A binder at this site has to cover greasy side chains without leaving polar groups buried and unpaired. The surface combines a largely hydrophobic stretch of helix with neighbouring strands and histidine-bearing loops. It belongs to a 4-fold beta flower domain-containing protein from a Chitinophagaceae bacterium, and our binder is a nanobody. Every structure and binding effect described here is computed, and none is measured in a laboratory.

The target: MYPIINQQQKVIAYFYHHMIIDNSLQQVMGIVLGDIVYGYHNKPVGKLLHGNFRNADGKLLGMIADEHLHLQPSTDEMKHYIVQGWQIVMQVKDHTAMWVKEVSQWHQESITEVLMNHFPIGLALAVD

The starting nanobody: EVQLVESGGGLVQAGGSLRLSCVASGIIDDIEPFAWYRQPPGNERDWVATIVEDIIDYADSVKGRFTVSRDNAKNTLYLQMNSLEPEDTATYYCWDPWNNIWGQGTLVTVSS

Structure prediction before any mutation:
């Protein structure tokens, strides 16, 4: 897995095979289809460009760190992530490409905060 | 660049069987997910089945009639369709979500 870091270089999430996994390593928060980022809402959140997560305005939401962690999910953890990732995939209706400029500004919210705004309460209870 | 090419569609009578193939080219991850979708005439594209490694899931409308399999040596995804019904008539697509690539589709027509 690769850490995702914020502006203060704090680890806020993990990136594993096109999945954005929460800091507790328990839930998939979003996925990347091609270079487009989706959460549990059917709207694109932004893009992953050159290791950087960006919103529609091109502002930074997070960065994939260069340092690879030796931390690998077990087979059961990986299957759990895949099932959650597919719940997001099944909600995606629009696969149209979009263009996002790359600017140096950071957005006020990080990628995890943006994705959490779309996280359904009912789904969290069902995973419980 | 990944490309997907479906084949095996055609005309079949109700109760019949078809096997669809989806051949992937390019660099493929060993856990790369693939899915079958179908678009009935005049309708939205519907999910049919998903395969990721040894995890396979089906839409309720096809469970017990359709079987997905994968030959990693040939980079080929299969959809075995049995006990076909007229409502299975659709263009069938395979999809690679990680690359966000769709095949061109293959038409299946089930006559009564």
């Amino acid at each position: 897995m690769y850490p995702i870091i914020n502006q203060q270089q704090k680890v806020i999430a993990y990136f594993y095979h096109h999945m954005i996994i929460d800091n507790s390593l328990q839930q998939v928060m979003g996925i990347v289809l091609g270079d487009i980022v989706y959460g549990y809402h059917n709207k694109p959140v932004g893009k992953l460009l050159h290791g950087n997560f960006r919103n529609a305005d091109g502002k930074l939401l997070g960065m994939i760190a260069d340092e690879h962690l030796h931390l690998q999910p077990s087979t059961d953890e990986m299957k759990h992530y895949i099932v959650q990732g597919w719940q997001i995939v099944m909600q995606v209706k629009d696969h149209t490409a979009m263009w996002v400029k790359e600017v140096s500004q950071w957005h006020q919210e990080s990628i995890t905060e943006v994705l959490m705004n779309h996280f359904p309460i009912g789904l969290a209870l069902a995973v419980d | 660049e990944v490309q997907l090419v479906e084949s095996g569609g055609g005309l079949v009578q109700a109760g019949g069987s078809l096997r669809l193939s989806c051949v992937a080219s390019g660099i493929i991850d060993d856990i790369e997910p693939f899915a079958w979708y179908r678009q009935p005439p005049g309708n939205e594209r519907d999910w049919v089945a998903t395969i990721v490694e040894d995890i396979i899931d089906y839409a309720d409308s096809v469970k017990g009639r359709f079987t997905v399999s994968r030959d990693n040596a040939k980079n080929t995804l299969y959809l075995q369709m049995n006990s076909l019904e007229p409502e299975d008539t659709a263009t069938y697509y395979c999809w690679d979500p990680w690359n966000n690539i769709w095949g061109q589709g293959t038409l299946v027509t089930v006559s009564s």

Numbering runs sequentially along each chain, without an antibody scheme. Each round mutates the template, meaning the best design so far.

Round 1 makes I55→W in CDR2 of the starting nanobody, which has no reliable pose from which to read contacts. The mutation yields a binder predicted to grip the target more firmly, and it becomes the template. W55 rests against V83 and W86 of the target helix, where its broad indole probably covers more hydrophobic surface than isoleucine can.

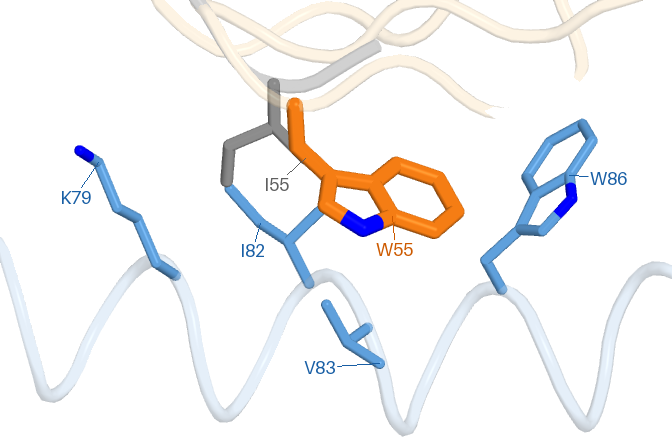
I55→W beside target K79, I82, V83 and W86, with the old side chain gray, the new one orange and the target's residues blue. Only one of the repeated predictions is pictured each time, with dashes for its possible hydrogen bonds; a bond that most other predictions lack is treated as absent in the text.

Round 2 combines T50→I and W55→V in CDR2 with P97→A and N100→D in CDR3. T50, W55 and P97 all touch target W86, T50 also through a hydrogen bond, while N100 grazes target G34 and H95. The variant is predicted to be much the weaker binder and has no dependable pose. Losing the indole may matter, but no single mutation can be blamed.

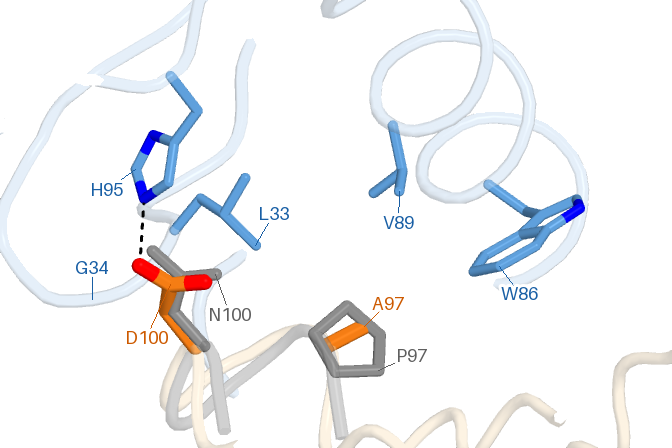
N100→D and P97→A with target L33, G34, W86, V89 and H95.

Round 3 pairs I31→F in CDR1 with T50→S. The binder's I31 lies against target H17, M78 and I82, and T50 against W86. The pair is predicted to lower affinity, and the pose becomes uncertain. The ring may crowd its neighbours, or serine may miss threonine's methyl group.

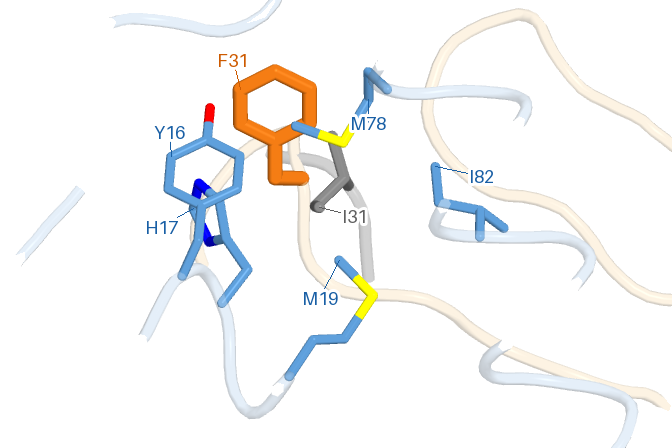
I31→F among target Y16, H17, M19, M78 and I82.

Round 4 makes W98→G in CDR3. The tryptophan packs against target H18, M19 and L33, and its backbone hydrogen-bonds to that of G34. Carrying glycine, the binder is impaired in predicted binding, with no convincing pose. Glycine offers no side chain for packing and may also loosen the loop.

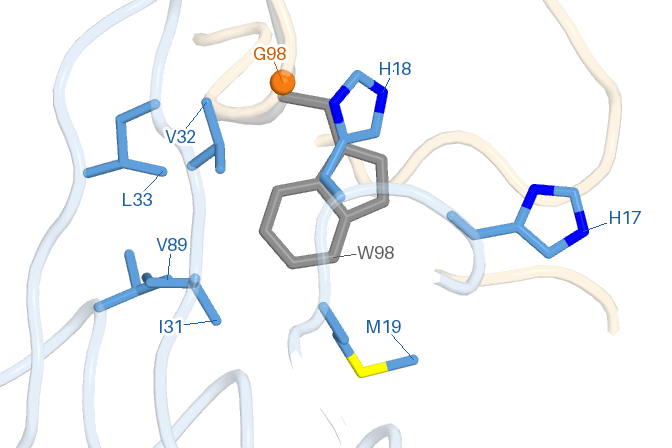
W98→G with target H17, H18, M19, L33 and V89.

Round 5 combines E53→P in CDR2, where glutamate brushes target M78, with P97→T, where proline leans on target W86. Predicted binding decreases, and no pose is trustworthy. Moving proline into one loop and out of another could reshape either.

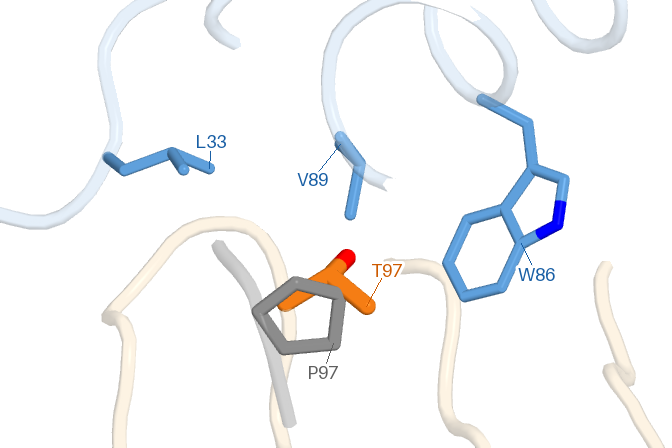
P97→T near target L33, W86 and V89.

Round 6 makes I31→M and P33→Y in CDR1. The isoleucine touches target H17, M78 and I82, and the proline touches W86. Together they give a firmer predicted grip, and both enter the template. Y33 packs on target I82 and W86 and hydrogen-bonds to their backbone, W98 reaches V89, and M31 makes no lasting contact. The contacts suggest tyrosine as the source of the gain, though it is not tested alone.

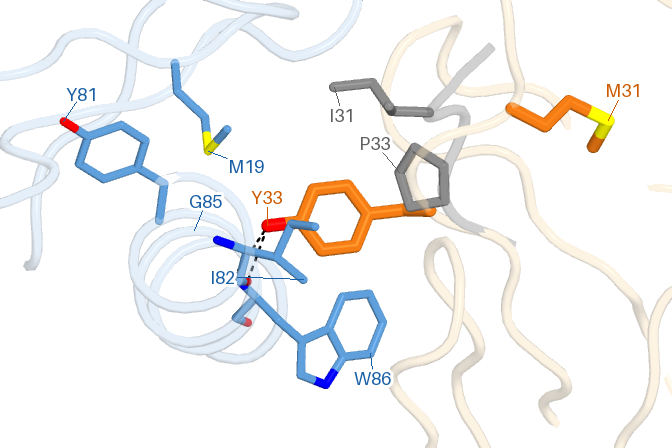
I31→M and P33→Y near target I82, G85 and W86, with the old binder laid onto the new pose.

Round 7 brings Y33→N, T50→S, D54→S and W98→F. Y33 and T50 meet the target helix, D54 forms a salt bridge with target K79, and W98 spans target H18, M19, I31, L33 and V89. This variant is far weaker in prediction and cannot be placed reliably. Shrinking two aromatics while removing a charge pair plausibly takes away too much at once.

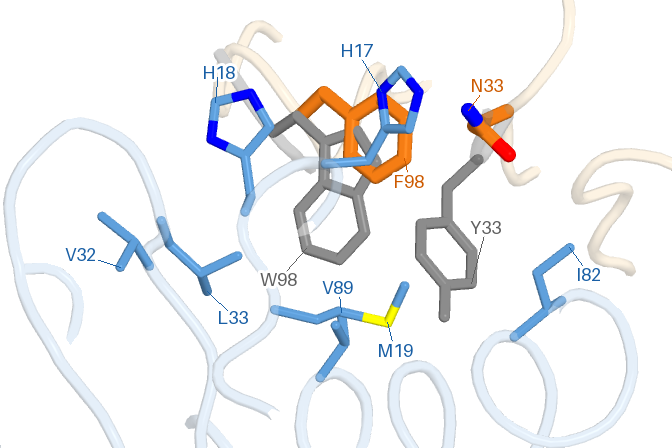
W98→F and Y33→N near target H18, M19, L33 and I82, with the variant laid onto the earlier design's pose.

Round 8 makes Y33→L, A35→M, E53→L and P97→E. The binder's Y33 holds target I82 and W86, A35 touches W86, E53 skims M78, and P97 meets V89. The set is predicted to lower affinity sharply, leaving no credible pose. The lost ring and a carboxylate beside valine are both suspects.

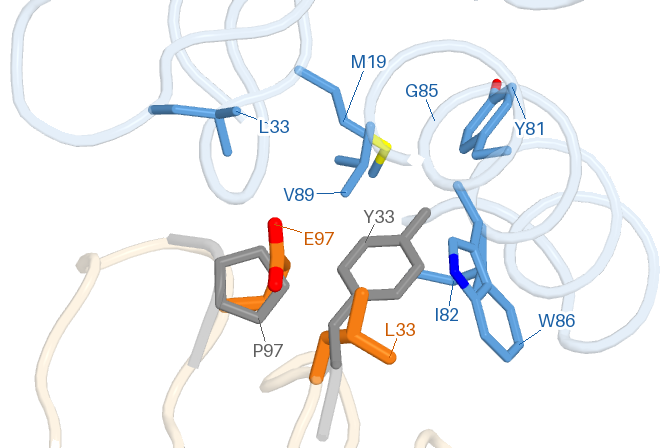
Y33→L and P97→E with target L33, I82, W86 and V89.

Round 9 tests W98→M alone, replacing the indole that lies across target H18, M19, I31, L33 and V89. The binder is severely impaired in predicted binding and has no settled pose. Since glycine also loses ground here, the position seems to need a broad, rigid ring, for which a flexible hydrophobic chain is no substitute.

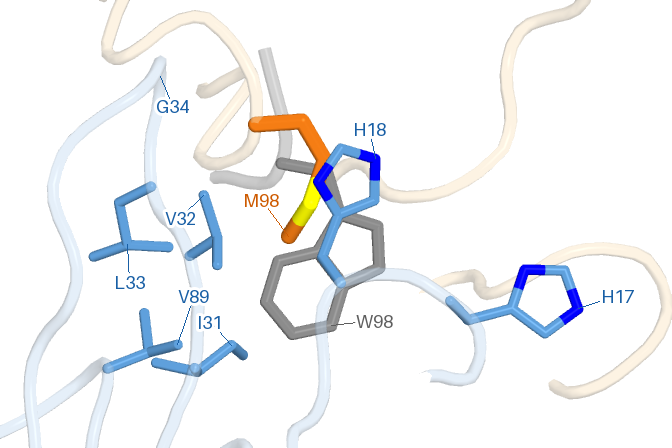
W98→M with target H17, H18, I31, L33, G34 and V89.

Round 10 makes Y33→D, removing the side chain that packs and hydrogen-bonds at target I82 and W86. Predicted binding falls, and the pose shifts. The binder's D33 and E53 now hydrogen-bond to target H17, and its V52 meets W86. Framework residue W47 leaves target W86 and M90, and the D54 salt bridge breaks. A short carboxylate apparently suits the histidine better than the greasy helix.

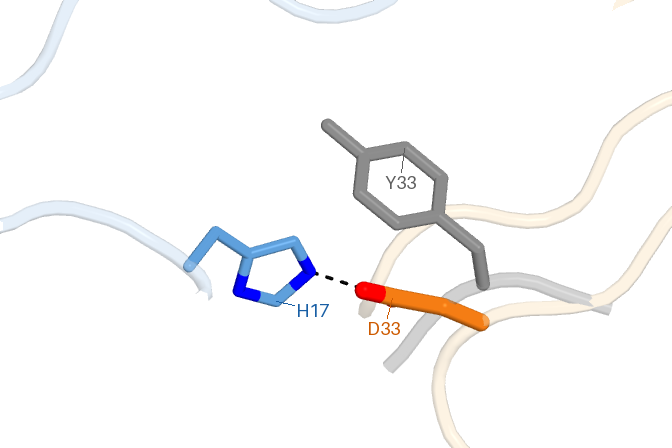
Y33→D beside target H17, with the old binder laid onto the new pose.

Round 11 isolates P97→A, at a proline that packs against target V89. The resulting binder is predicted to hold on more firmly and becomes the template. A97 only brushes target L33, G34 and V89, but the binder's D29 now hydrogen-bonds to target H17, and W98 to that residue's backbone. The D54 salt bridge goes, as do the contacts of A35 with W86 and W98 with V89. A small, less constrained residue probably lets the loops settle toward H17.

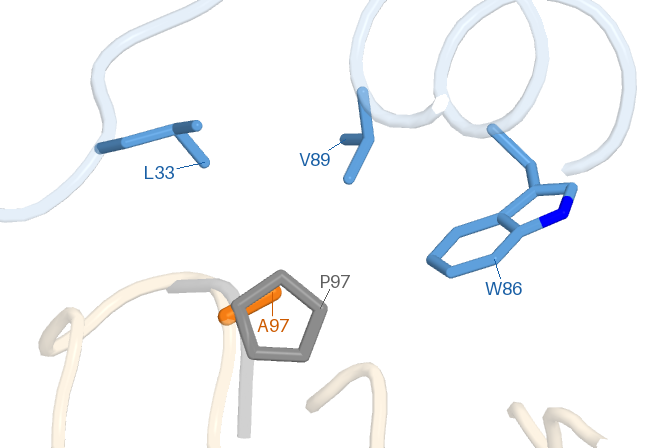
P97→A near target L33, W86 and V89.

Round 12 makes D29→N in CDR1, where aspartate packs on and hydrogen-bonds to target H17. The variant is predicted to be neither stronger nor weaker, so the template stays. N29 hardly reaches the histidine, which suggests that this hydrogen bond adds little.

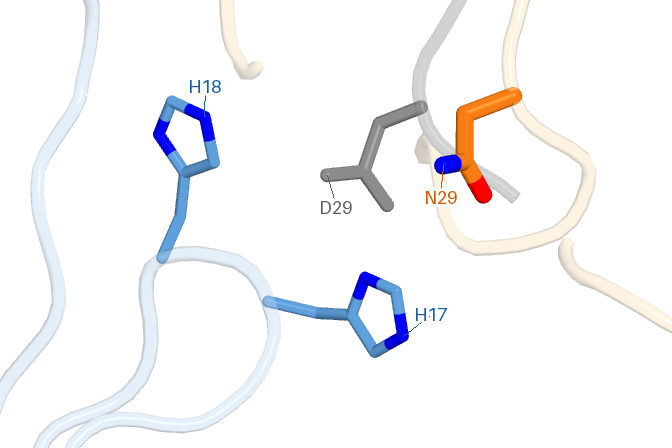
D29→N beside target H17 and H18.

Round 13 pairs D29→Q, at the same H17 contact, with A97→I, where alanine grazes target L33, G34 and V89. The pair is strongly affinity-lowering in prediction, and no reliable pose remains. Since position 29 tolerates asparagine, crowding by the branched isoleucine is the likelier cause, though glutamine is not cleared.

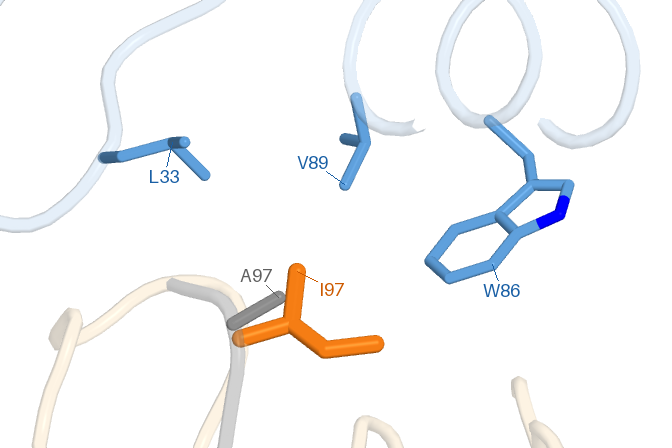
A97→I near target L33, W86 and V89.

Round 14 makes W55→L, replacing an indole that now covers target I82, V83 and W86. With leucine, predicted binding is impaired. L55 makes only glancing contact with I82 and W86. Elsewhere, Y33 loses target G85, W47 loses W86, and W98 loses its hydrogen bond to H17. The large ring appears to seat the whole binder in a way that smaller aliphatic side chains do not.

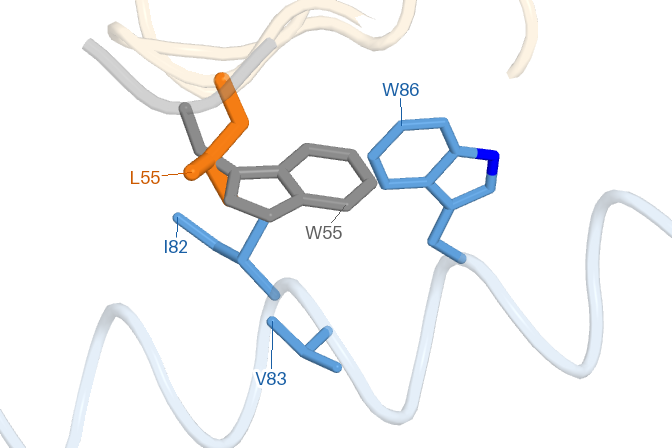
W55→L against target I82, V83 and W86.

Round 15 makes Y33→R, where tyrosine lies on target I82, G85 and W86 and bonds to the helix backbone. Predicted binding drops steeply, and the pose is undetermined. Arginine can donate hydrogen bonds but, like aspartate, probably pays heavily to bury its charge here.

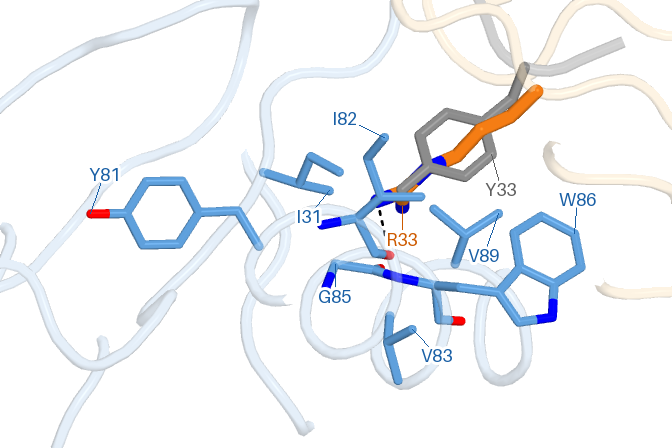
Y33→R among target Y81, I82, G85, W86 and V89.

Round 16 combines Y33→F, at that same helix contact, with N100→Y, where asparagine skims target L33, G34 and H95. The predicted grip tightens, and both mutations join the template. F33 keeps the packing without the hydrogen bonds, and Y100 packs on target L33 and H95, while the binder's W95 loses contact with that histidine. The added ring may supply the gain, and the hydroxyl at position 33 seems dispensable in this combination.

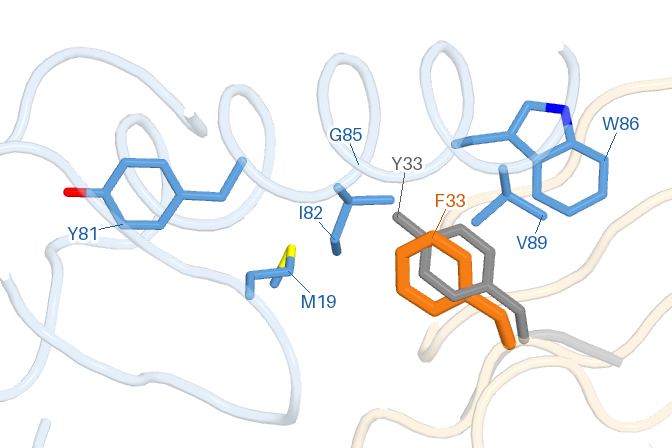
Y33→F with target Y81, I82, G85, W86 and V89.

Round 17 makes M31→I, E32→N, F33→Y and V52→A. M31 by now touches target H17, M78 and I82, E32 has no persistent partner, F33 lies along the helix, and V52 meets I82. The variant is the stronger predicted binder, and all four mutations are kept. The binder's I31 adds target Y16, and Y33 regains its backbone hydrogen bonds and reaches V89. N32 stays clear of the target, and A52 only grazes I82. A closer CDR1 fit is plausible, but the credit cannot be divided.

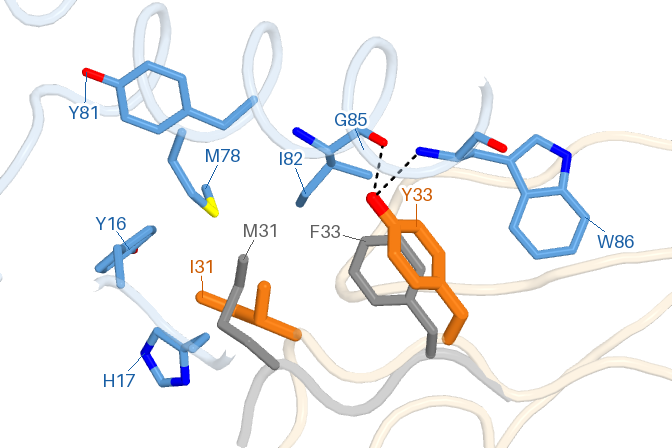
F33→Y and M31→I with target Y16, H17, M78, I82 and W86.

Round 18 makes E53→Y and D57→S in CDR2. E53 packs on target M78, and D57 has no regular contact. The pair is predicted to preserve affinity and is not adopted. Y53 touches target M78 and K79 and the D54 salt bridge returns, but W98 loses its hydrogen bond to H17, so gains and losses may cancel.

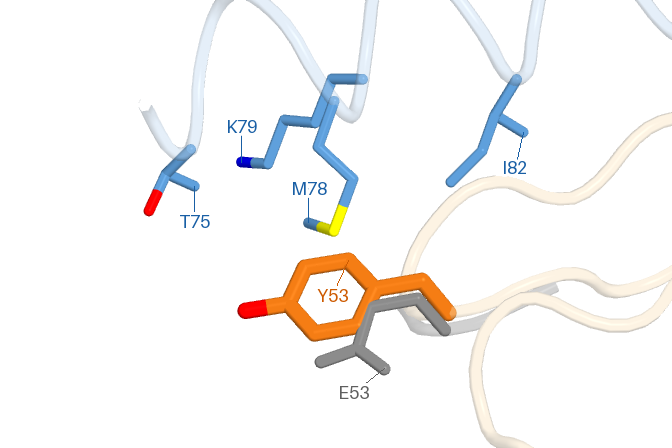
E53→Y near target T75, M78, K79 and I82.

The best design is the template from round 17, with a confidently modelled interface and far better predicted binding than the start. It differs from the starting nanobody by E32→N, P33→Y, V52→A, I55→W, P97→A and N100→Y.

Its sequence: EVQLVESGGGLVQAGGSLRLSCVASGIIDDINYFAWYRQPPGNERDWVATIAEDWIDYADSVKGRFTVSRDNAKNTLYLQMNSLEPEDTATYYCWDAWNYIWGQGTLVTVSS

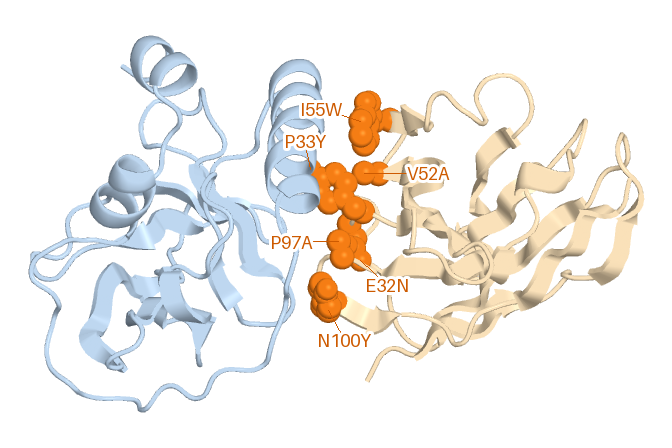
The whole final complex, with the target pale blue, the binder pale orange and the side chains that differ from the start as orange spheres.

For this target, the predictions favor aromatic side chains on two neighbouring patches. On the helix around target I82 and W86, they favor tryptophan at binder position 55 and tyrosine or phenylalanine at 33, with tyrosine also able to bond to the backbone. The binder's W47, T50 and W95 surround the same target tryptophan. On the strands and loops around target H17, M19 and L33, they favor tryptophan at binder position 98, whose backbone pairs with target G34. The binder's Y100 extends this patch to target H95, and its I31 links target Y16 and H17 to the helix, though neither is tested alone.

The predictions also favor a small alanine at binder position 97, while the hydrogen bond from D29 and the salt bridge to target K79 appear optional. They argue against either charge at binder position 33, against trading the tryptophans at 55 and 98 for smaller side chains, and, less certainly, against branched or charged residues at 97.